Reading side-chain substitutions in a minibinder for YusQ

The target is the putative tautomerase YusQ: MPFVRISLRKGKSPDYLMALADNIQRALVETFDVPENDRFQTIHQHDENELIFDRSYLAGPRSDDFVYISITIGRPRTGEMKAALYRRLADLLAQSPGLRPEDVMIVISTSAPEDWSFGDGIAQMTDPDWRLRVAGGRQ

The starting design is a helical minibinder of 66 residues: SEESDLAYGRYLYTAYDHGMDDDVLELLGGVFENDPELLEFIVNEVAPFMSKYFKEFVDDFAEAQQ

Computed backbone of the complex, before any changes:
């Protein structure tokens, strides 16, 4: 499952924030083969001096509605899948909550199985004892 | 039990979703040899409800055993 970090300026309504988060999940489900209920998201709302960005770096002009979306994944996606995600998310966010594509920046990070602890102080994907328990003694 | 079989199926998906393809294939091989009913459950009751590409991955494995 992906973990999503969403960074933007304070001042958006709860409906705006929910539309943003819901449409990010929808894009992941549609383009990254993500199950609908595999959803982990944080929304980081910043004062004006806590989110610093270039207004024209390779895209723009960026407005104060700028949103940064950091997505951490396990299983690598192809360049084609990533391109599909970027297009689909820009389209969805333009419809709701009404973000211009030039205000949406996405960075994807791919991780190894040992990079995740889902809790309990263990790496579930590589912990031999946890793998044995969930398998019911299989292997 | 069906509860433990479902939990195992979800574990296989999670390992797949972290790029552990060889581990998943090895585990599916053991399931095929030792518990073909569990393999059928994974194919029919787990993989279709997880993801399109995981379903394809499991289906390709099952077809290769024929």
């Amino acid at each position: 499952m992906p973990f999503v970090r969403i960074s933007l300026r304070k001042g958006k309504s709860p409906d705006y924030l929910m539309a943003l988060a819901d449409n990010i999940q929808r894009a992941l489900v549609e383009t990254f083969d993500v199950p609908e209920n595999d959803r982990f998201q944080t929304i980081h709302q910043h004062d004006e001096n806590e989110l610093i960005f270039d207004r024209s770096y390779l895209a723009g002009p960026r407005s104060d509605d700028f949103v940064y979306i950091s997505i951490t994944i396990g299983r690598p996606r192809t360049g084609e899948m990533k391109a599909a995600l970027y297009r689909r998310l820009a389209d969805l966010l333009a419809q709701s909550p009404g973000l211009r594509p030039e205000d949406v920046m996405i960075v994807i990070s791919t991780s190894a199985p040992e990079d995740w602890s889902f809790g309990d102080g263990i790496a579930q994907m590589t912990d031999p004892d946890w793998r044995l328990r969930v398998a019911g003694g299989r292997q | 039990s069906e509860e433990s079989d479902l939990a195992y199926g979800r574990y296989l998906y999670t390992a797949y979703d972290h790029g552990m393809d060889d581990d998943v294939l090895e585990l599916l091989g053991g399931v095929f040899e030792n518990d073909p009913e569990l393999l059928e459950f994974i194919v029919n009751e787990v993989a279709p409800f997880m993801s399109k590409y995981f379903k394809e991955f499991v289906d390709d494995f099952a077809e290769a055993q024929q």

The target site combines acidic loop residues (D33, D38), basic ones (R75, R77), a nonpolar patch (P113, W116, F118, M125) and an arginine-rich stretch from W130 to R138. The binder meets it mainly through helix 1, while the start of helix 4 reaches target D33. All structures and outcomes here are computed predictions, not measurements.

Each step alters the baseline, meaning the best design so far. Substitutions carry forward only when a variant becomes the new baseline.

Problem: After E26N/Y53S, is the binder predicted to bind more or less avidly?

Solution: More avidly, it seems, and this becomes the baseline. In helix 4, serine gives up tyrosine's packing against target D33 and M81, but keeps the backbone hydrogen bond to D33 and adds one from its side chain. Binder S51 trades its own bond to that aspartate for packing on target P35, while binder Y13 and D35 gain polar links to target D38 and R138, respectively. Position 26 in helix 2 makes no steady contact either way, so the short hydroxyl is the likelier contributor, though the pair cannot be separated.

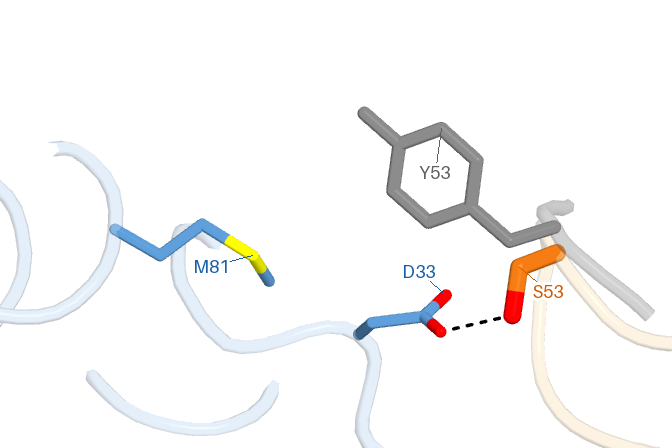
Y53S beside target D33 and M81, with the old side chain gray, the new one orange and target residues blue. The close-ups each come from a single predicted structure, whose polar contacts are dashed; a bond that most other predictions lack is treated as absent in the text.

Problem: Estimate whether S4E/Y8K improves, impairs, or maintains binding.

Solution: It likely improves predicted binding, and both substitutions join the baseline. In helix 1, previously idle position 4 now forms a salt bridge with target R133. Where tyrosine lay against target V134 and A135, lysine lies along R133 and V134 and hydrogen-bonds to the R133 backbone. Binder D5 also pairs with target R138, suggesting that acids suit this arginine-rich stretch.

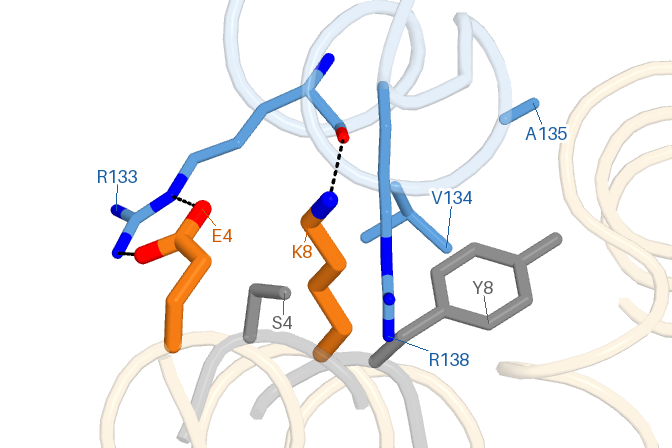
S4E/Y8K with target R133, V134, A135 and R138.

Problem: What is your verdict on Y11D/V31W: a help, a hindrance, or neither?

Solution: A large predicted hindrance. Y11 in helix 1 rests against target Q124, M125, W130 and V134, hydrogen-bonding to the backbones of the first two. Aspartate gains a salt bridge to target R133 but no longer reaches Q124 or M125. In helix 2, tryptophan only grazes target V134, where valine sat snugly. Lost packing probably outweighs the new charge pair.

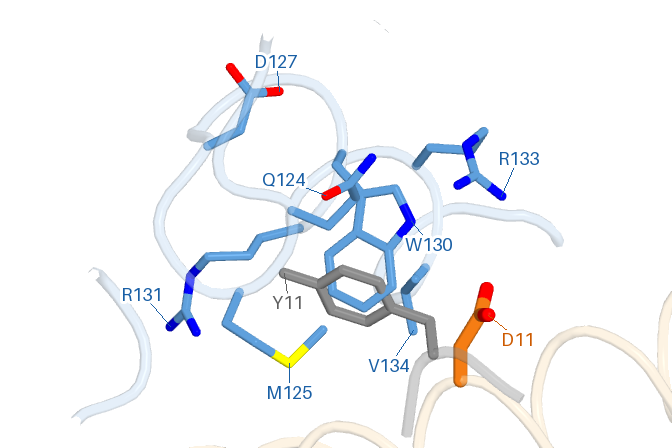
Y11D with target Q124, M125, W130, R133 and V134.

Problem: Is the L12K/N34Y variant a stronger binder in the model?

Solution: No, it is predicted to be much weaker, with no reliable placement on the target. In the baseline, L12 in helix 1 touches target V134, and N34 in helix 2 hydrogen-bonds to the target A135 backbone. Charging a nonpolar contact or replacing a compact amide with a ring could each be costly.

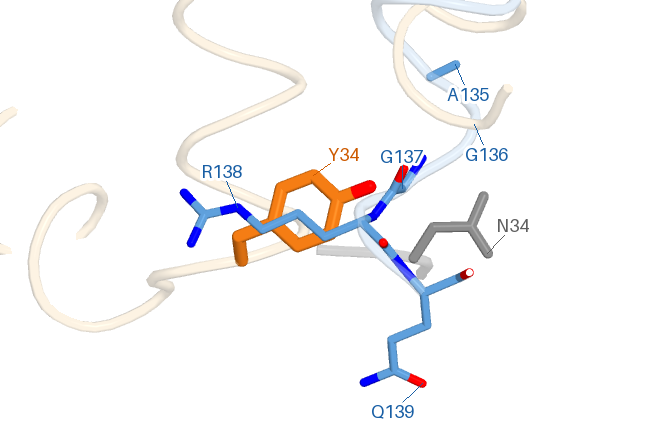
N34Y laid onto the earlier design's pose, near target A135, G136 and R138.

Problem: After T14I/L38Y, should we expect more or less avid binding?

Solution: Far less avid, the prediction suggests. T14 in helix 1 contacts target F118 and M125, whereas isoleucine keeps only M125. In helix 3, tyrosine leans on target R138, which leucine hardly reaches, but binder E4 and K8 lose their polar links to target R133. The larger side chains may shift helix 1.

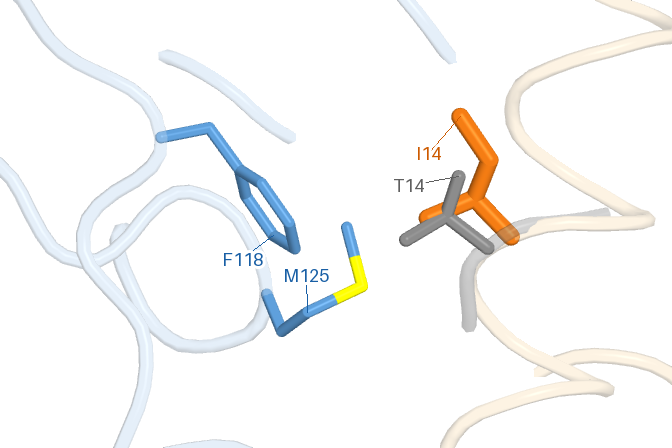
T14I with target F118 and M125.

Problem: Estimate whether Y16D/S53K improves, impairs, or maintains binding.

Solution: It likely impairs binding severely, as no dependable complex is predicted. The pair removes a helix 1 ring that lies against target R75 and a helix 4 hydroxyl that bonds to target D33. Both new charges look complementary on paper, but apparently cannot replace that fit.

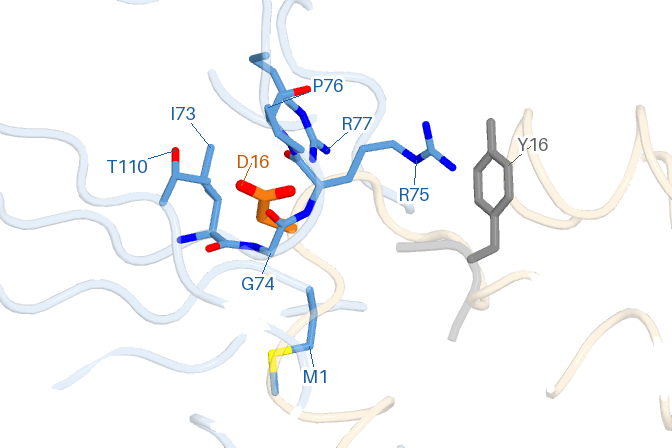
Y16D laid onto the earlier design's pose, near target G74, R75 and R77.

Problem: Would you call E4D/D17F a help, a hindrance, or neither?

Solution: A major hindrance in the model. The shorter acid at position 4 still pairs with target R133. Further along helix 1, phenylalanine gains packing on target M1, P2, I73 and G74, but forfeits aspartate's salt bridge to R77 and hydrogen bond to the M1 backbone. Those polar contacts seem worth more than the added surface.

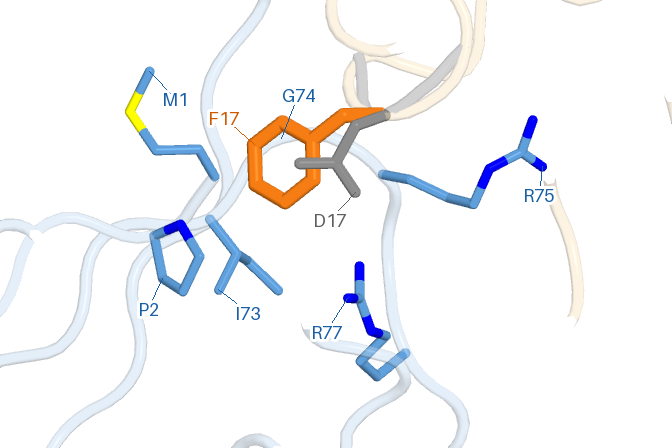
D17F with target M1, P2, I73, G74 and R77.

Problem: Is Y11V/M20W expected to be a stronger binder?

Solution: No, it is predicted to be far weaker, and its position on the target is uncertain. Valine lacks the reach and hydroxyl that tyrosine uses at target Q124 and M125. Tryptophan may also crowd target P113 and M125, where the binder's flexible loop residue M20 fits.

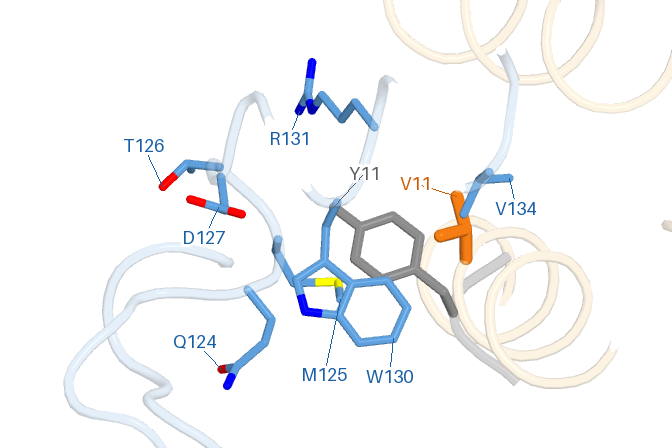
Y11V laid onto the earlier design's pose, near target Q124, M125 and W130.

Problem: After L38F/S51A, does the modelled binder hold on more or less avidly?

Solution: Much less avidly, it seems, with no trustworthy arrangement predicted. In the baseline, L38 only brushes target V134 and R138, while loop residue S51 rests on target D33 and P35. These modest contacts do not explain so large a loss.

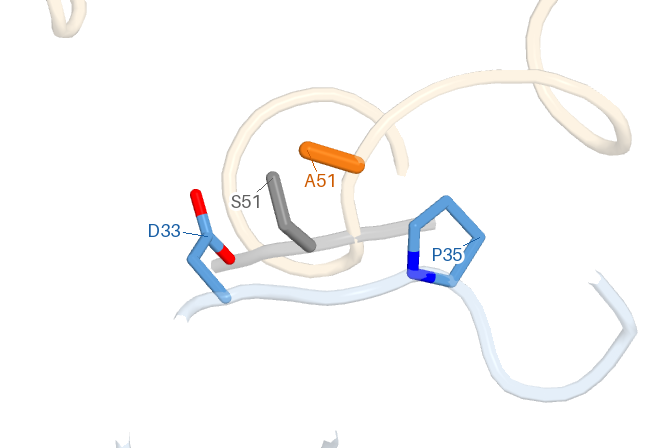
S51A with target D33 and P35.

Problem: Estimate whether N34I/K52H improves, impairs, or maintains binding.

Solution: It likely impairs predicted binding greatly. Isoleucine cannot make asparagine's hydrogen bond to the target A135 backbone, and it loses touch with G136 too. In helix 4, histidine contacts target D33 without the backbone hydrogen bond that lysine makes. Either loss could loosen the interface.

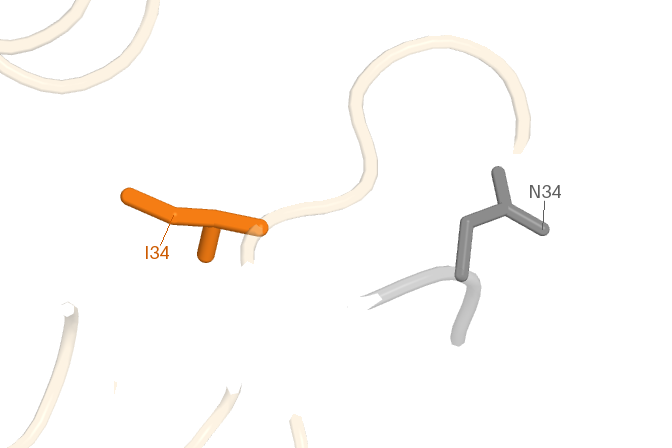
N34I with the old binder laid onto the new pose and no target residue close enough to draw.

Problem: What is your verdict on H18M/L38F: a help, a hindrance, or neither?

Solution: A severe predicted hindrance, leaving no convincing complex. H18 in helix 1 normally nestles against target G74, P113 and W116, so losing its ring might matter. However, L38F also appears in an earlier variant with the same fate, which casts suspicion on the helix 3 substitution.

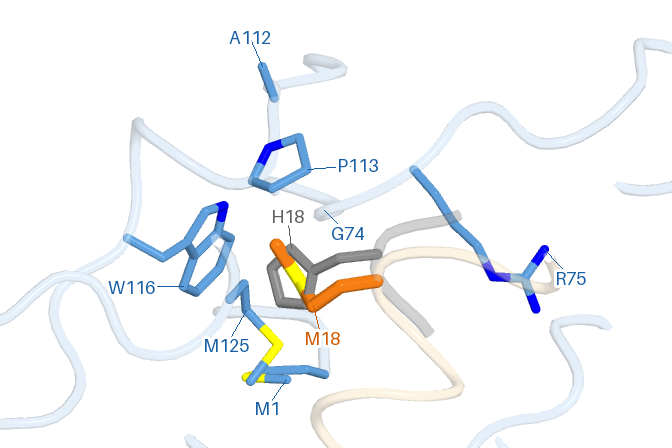
H18M with target G74, P113, W116 and M125.

Problem: Is the K8Y/D21Q variant predicted to bind more strongly?

Solution: No, it is modelled as much weaker. Tyrosine contacts target V134, A135 and R138, but target R133 loses its bonds to binder positions 8 and 4. In helix 2, neutral glutamine merely skims target R75, where aspartate forms a salt bridge. A looser hold on both arginines plausibly explains the drop.

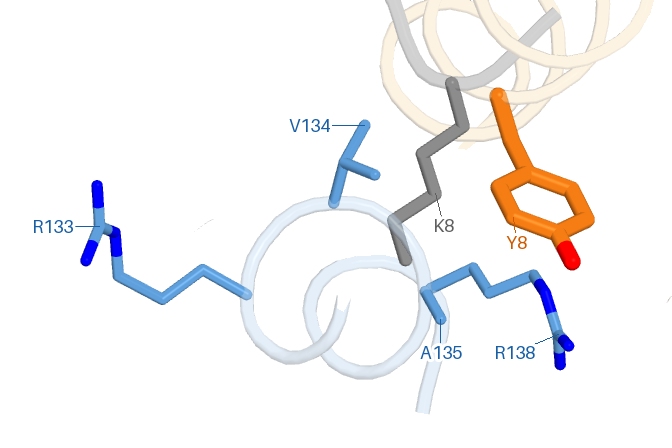
K8Y with target R133, V134, A135 and R138.

Problem: After Y13R/H18Y, is computed binding more or less avid?

Solution: Far less avid, it seems, although both helix 1 substitutions look attractive locally. Arginine keeps the contact with target P35 and turns a hydrogen bond to D38 into a salt bridge. Tyrosine retains histidine's packing and adds target F118 and a bond to the M1 backbone. Yet binder D17 loses its salt bridge to target R77, which may be the greater cost.

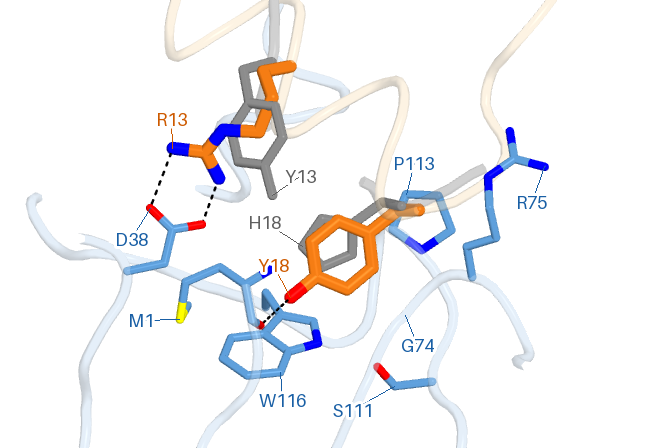
Y13R/H18Y with target M1, D38, G74, P113 and W116.

Problem: Estimate whether H18F/M20E improves, impairs, or maintains binding.

Solution: It likely impairs predicted binding. Phenylalanine touches more of the surface around target P113 and W116, but glutamate abandons methionine's contacts with P113 and M125, probably because a charge suits that nonpolar patch poorly. Binder Y16 also stops packing against target R75, and binder D21 loses its salt bridge there.

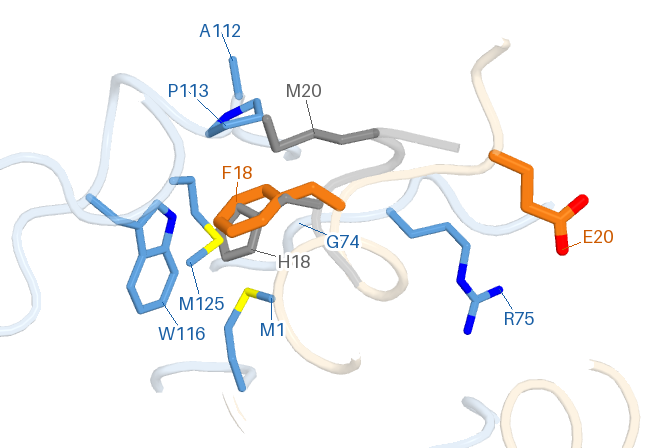
H18F/M20E with target R75, P113, W116 and M125.

Problem: Would you judge D5N/H18M a help, a hindrance, or neither?

Solution: Neither, really, by prediction, so the baseline stays. Asparagine drops the helix 1 salt bridge to target R138. Methionine keeps target P113 and W116, exchanging G74 for F118 and M125. Both may be tolerated, or their effects may cancel. This points further toward L38F as the trouble in H18M/L38F.

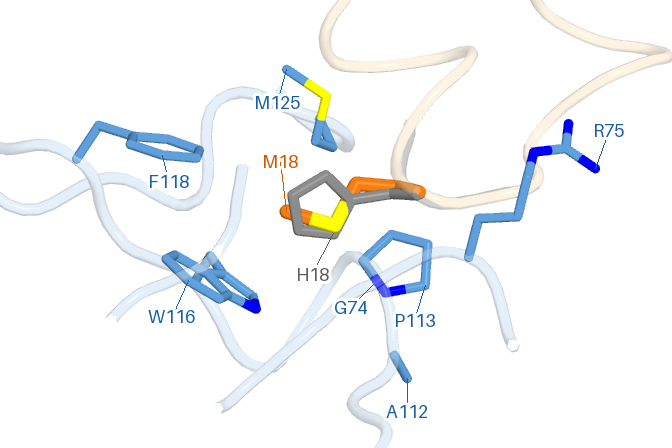
H18M with target P113, W116, F118 and M125.

Problem: Is D17Q/E37Q a stronger binder in the model?

Solution: No, it is predicted to be far weaker. Q17 keeps the backbone bond to target R75 and finds the D33 backbone, but gives up the links to M1 and R77. In helix 3, Q37 loses the salt bridge to target R138. Neutral amides appear to be poor replacements for one or both acids.

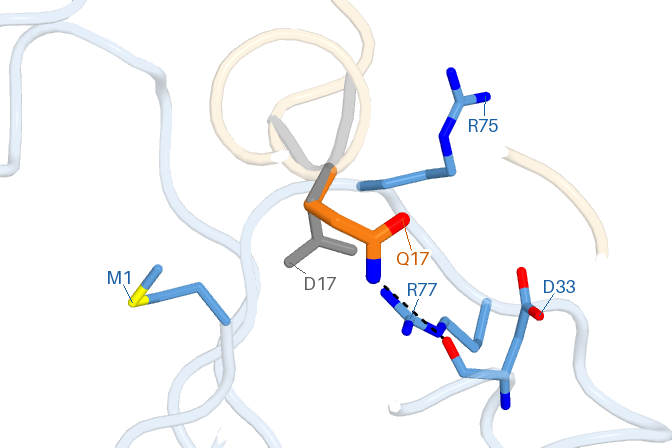
D17Q with target M1, D33, R75 and R77.

Problem: After K8D/L38Q, do you expect more or less avid binding?

Solution: Much less avid, it seems, as the prediction settles on no reliable complex. Aspartate is probably too short to copy lysine's contacts with target R133 and V134, and its side chain cannot donate the hydrogen bond. Glutamine might disturb the binder's own packing at helix 3, though the target contacts cannot show this.

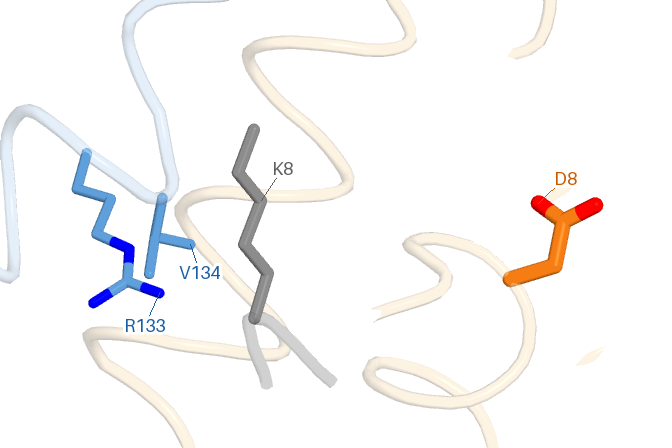
K8D laid onto the earlier design's pose, near target R133 and V134.

The best design overall carries S4E/Y8K/E26N/Y53S and is predicted to bind far better than the start: SEEEDLAKGRYLYTAYDHGMDDDVLNLLGGVFENDPELLEFIVNEVAPFMSKSFKEFVDDFAEAQQ

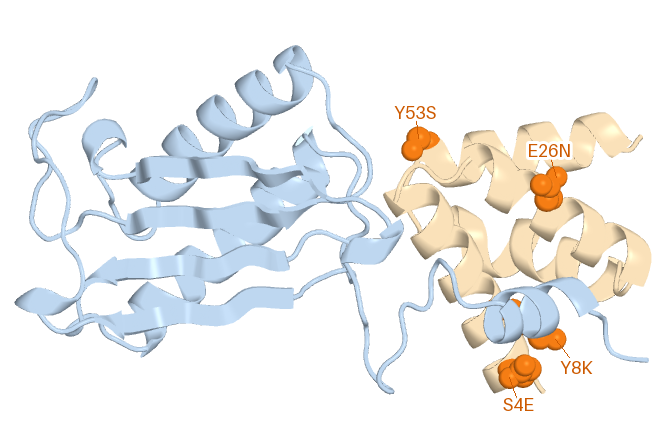
The final complex, with the target pale blue, the binder pale orange and side chains that differ from the start as orange spheres.

The predictions favor binder acids facing the target's arginines: E4 at R133, D17 at R77, D21 at R75 and E37 at R138. The acid at binder position 5 seems more dispensable. For packing, they favor tyrosines at binder positions 11, 13 and 16, compact T14, and nonpolar L12, M20 and V31, with histidine or possibly methionine at 18. Binder K8, N34 and S53 supply well-placed hydrogen bond donors.

The predictions disfavor shrinking binder Y11, neutralizing D17, charging nonpolar contacts, adding bulk merely to gain contact, and replacing L38, despite its slight contact with the target. Because every step pairs two substitutions, these preferences for single positions remain inferences.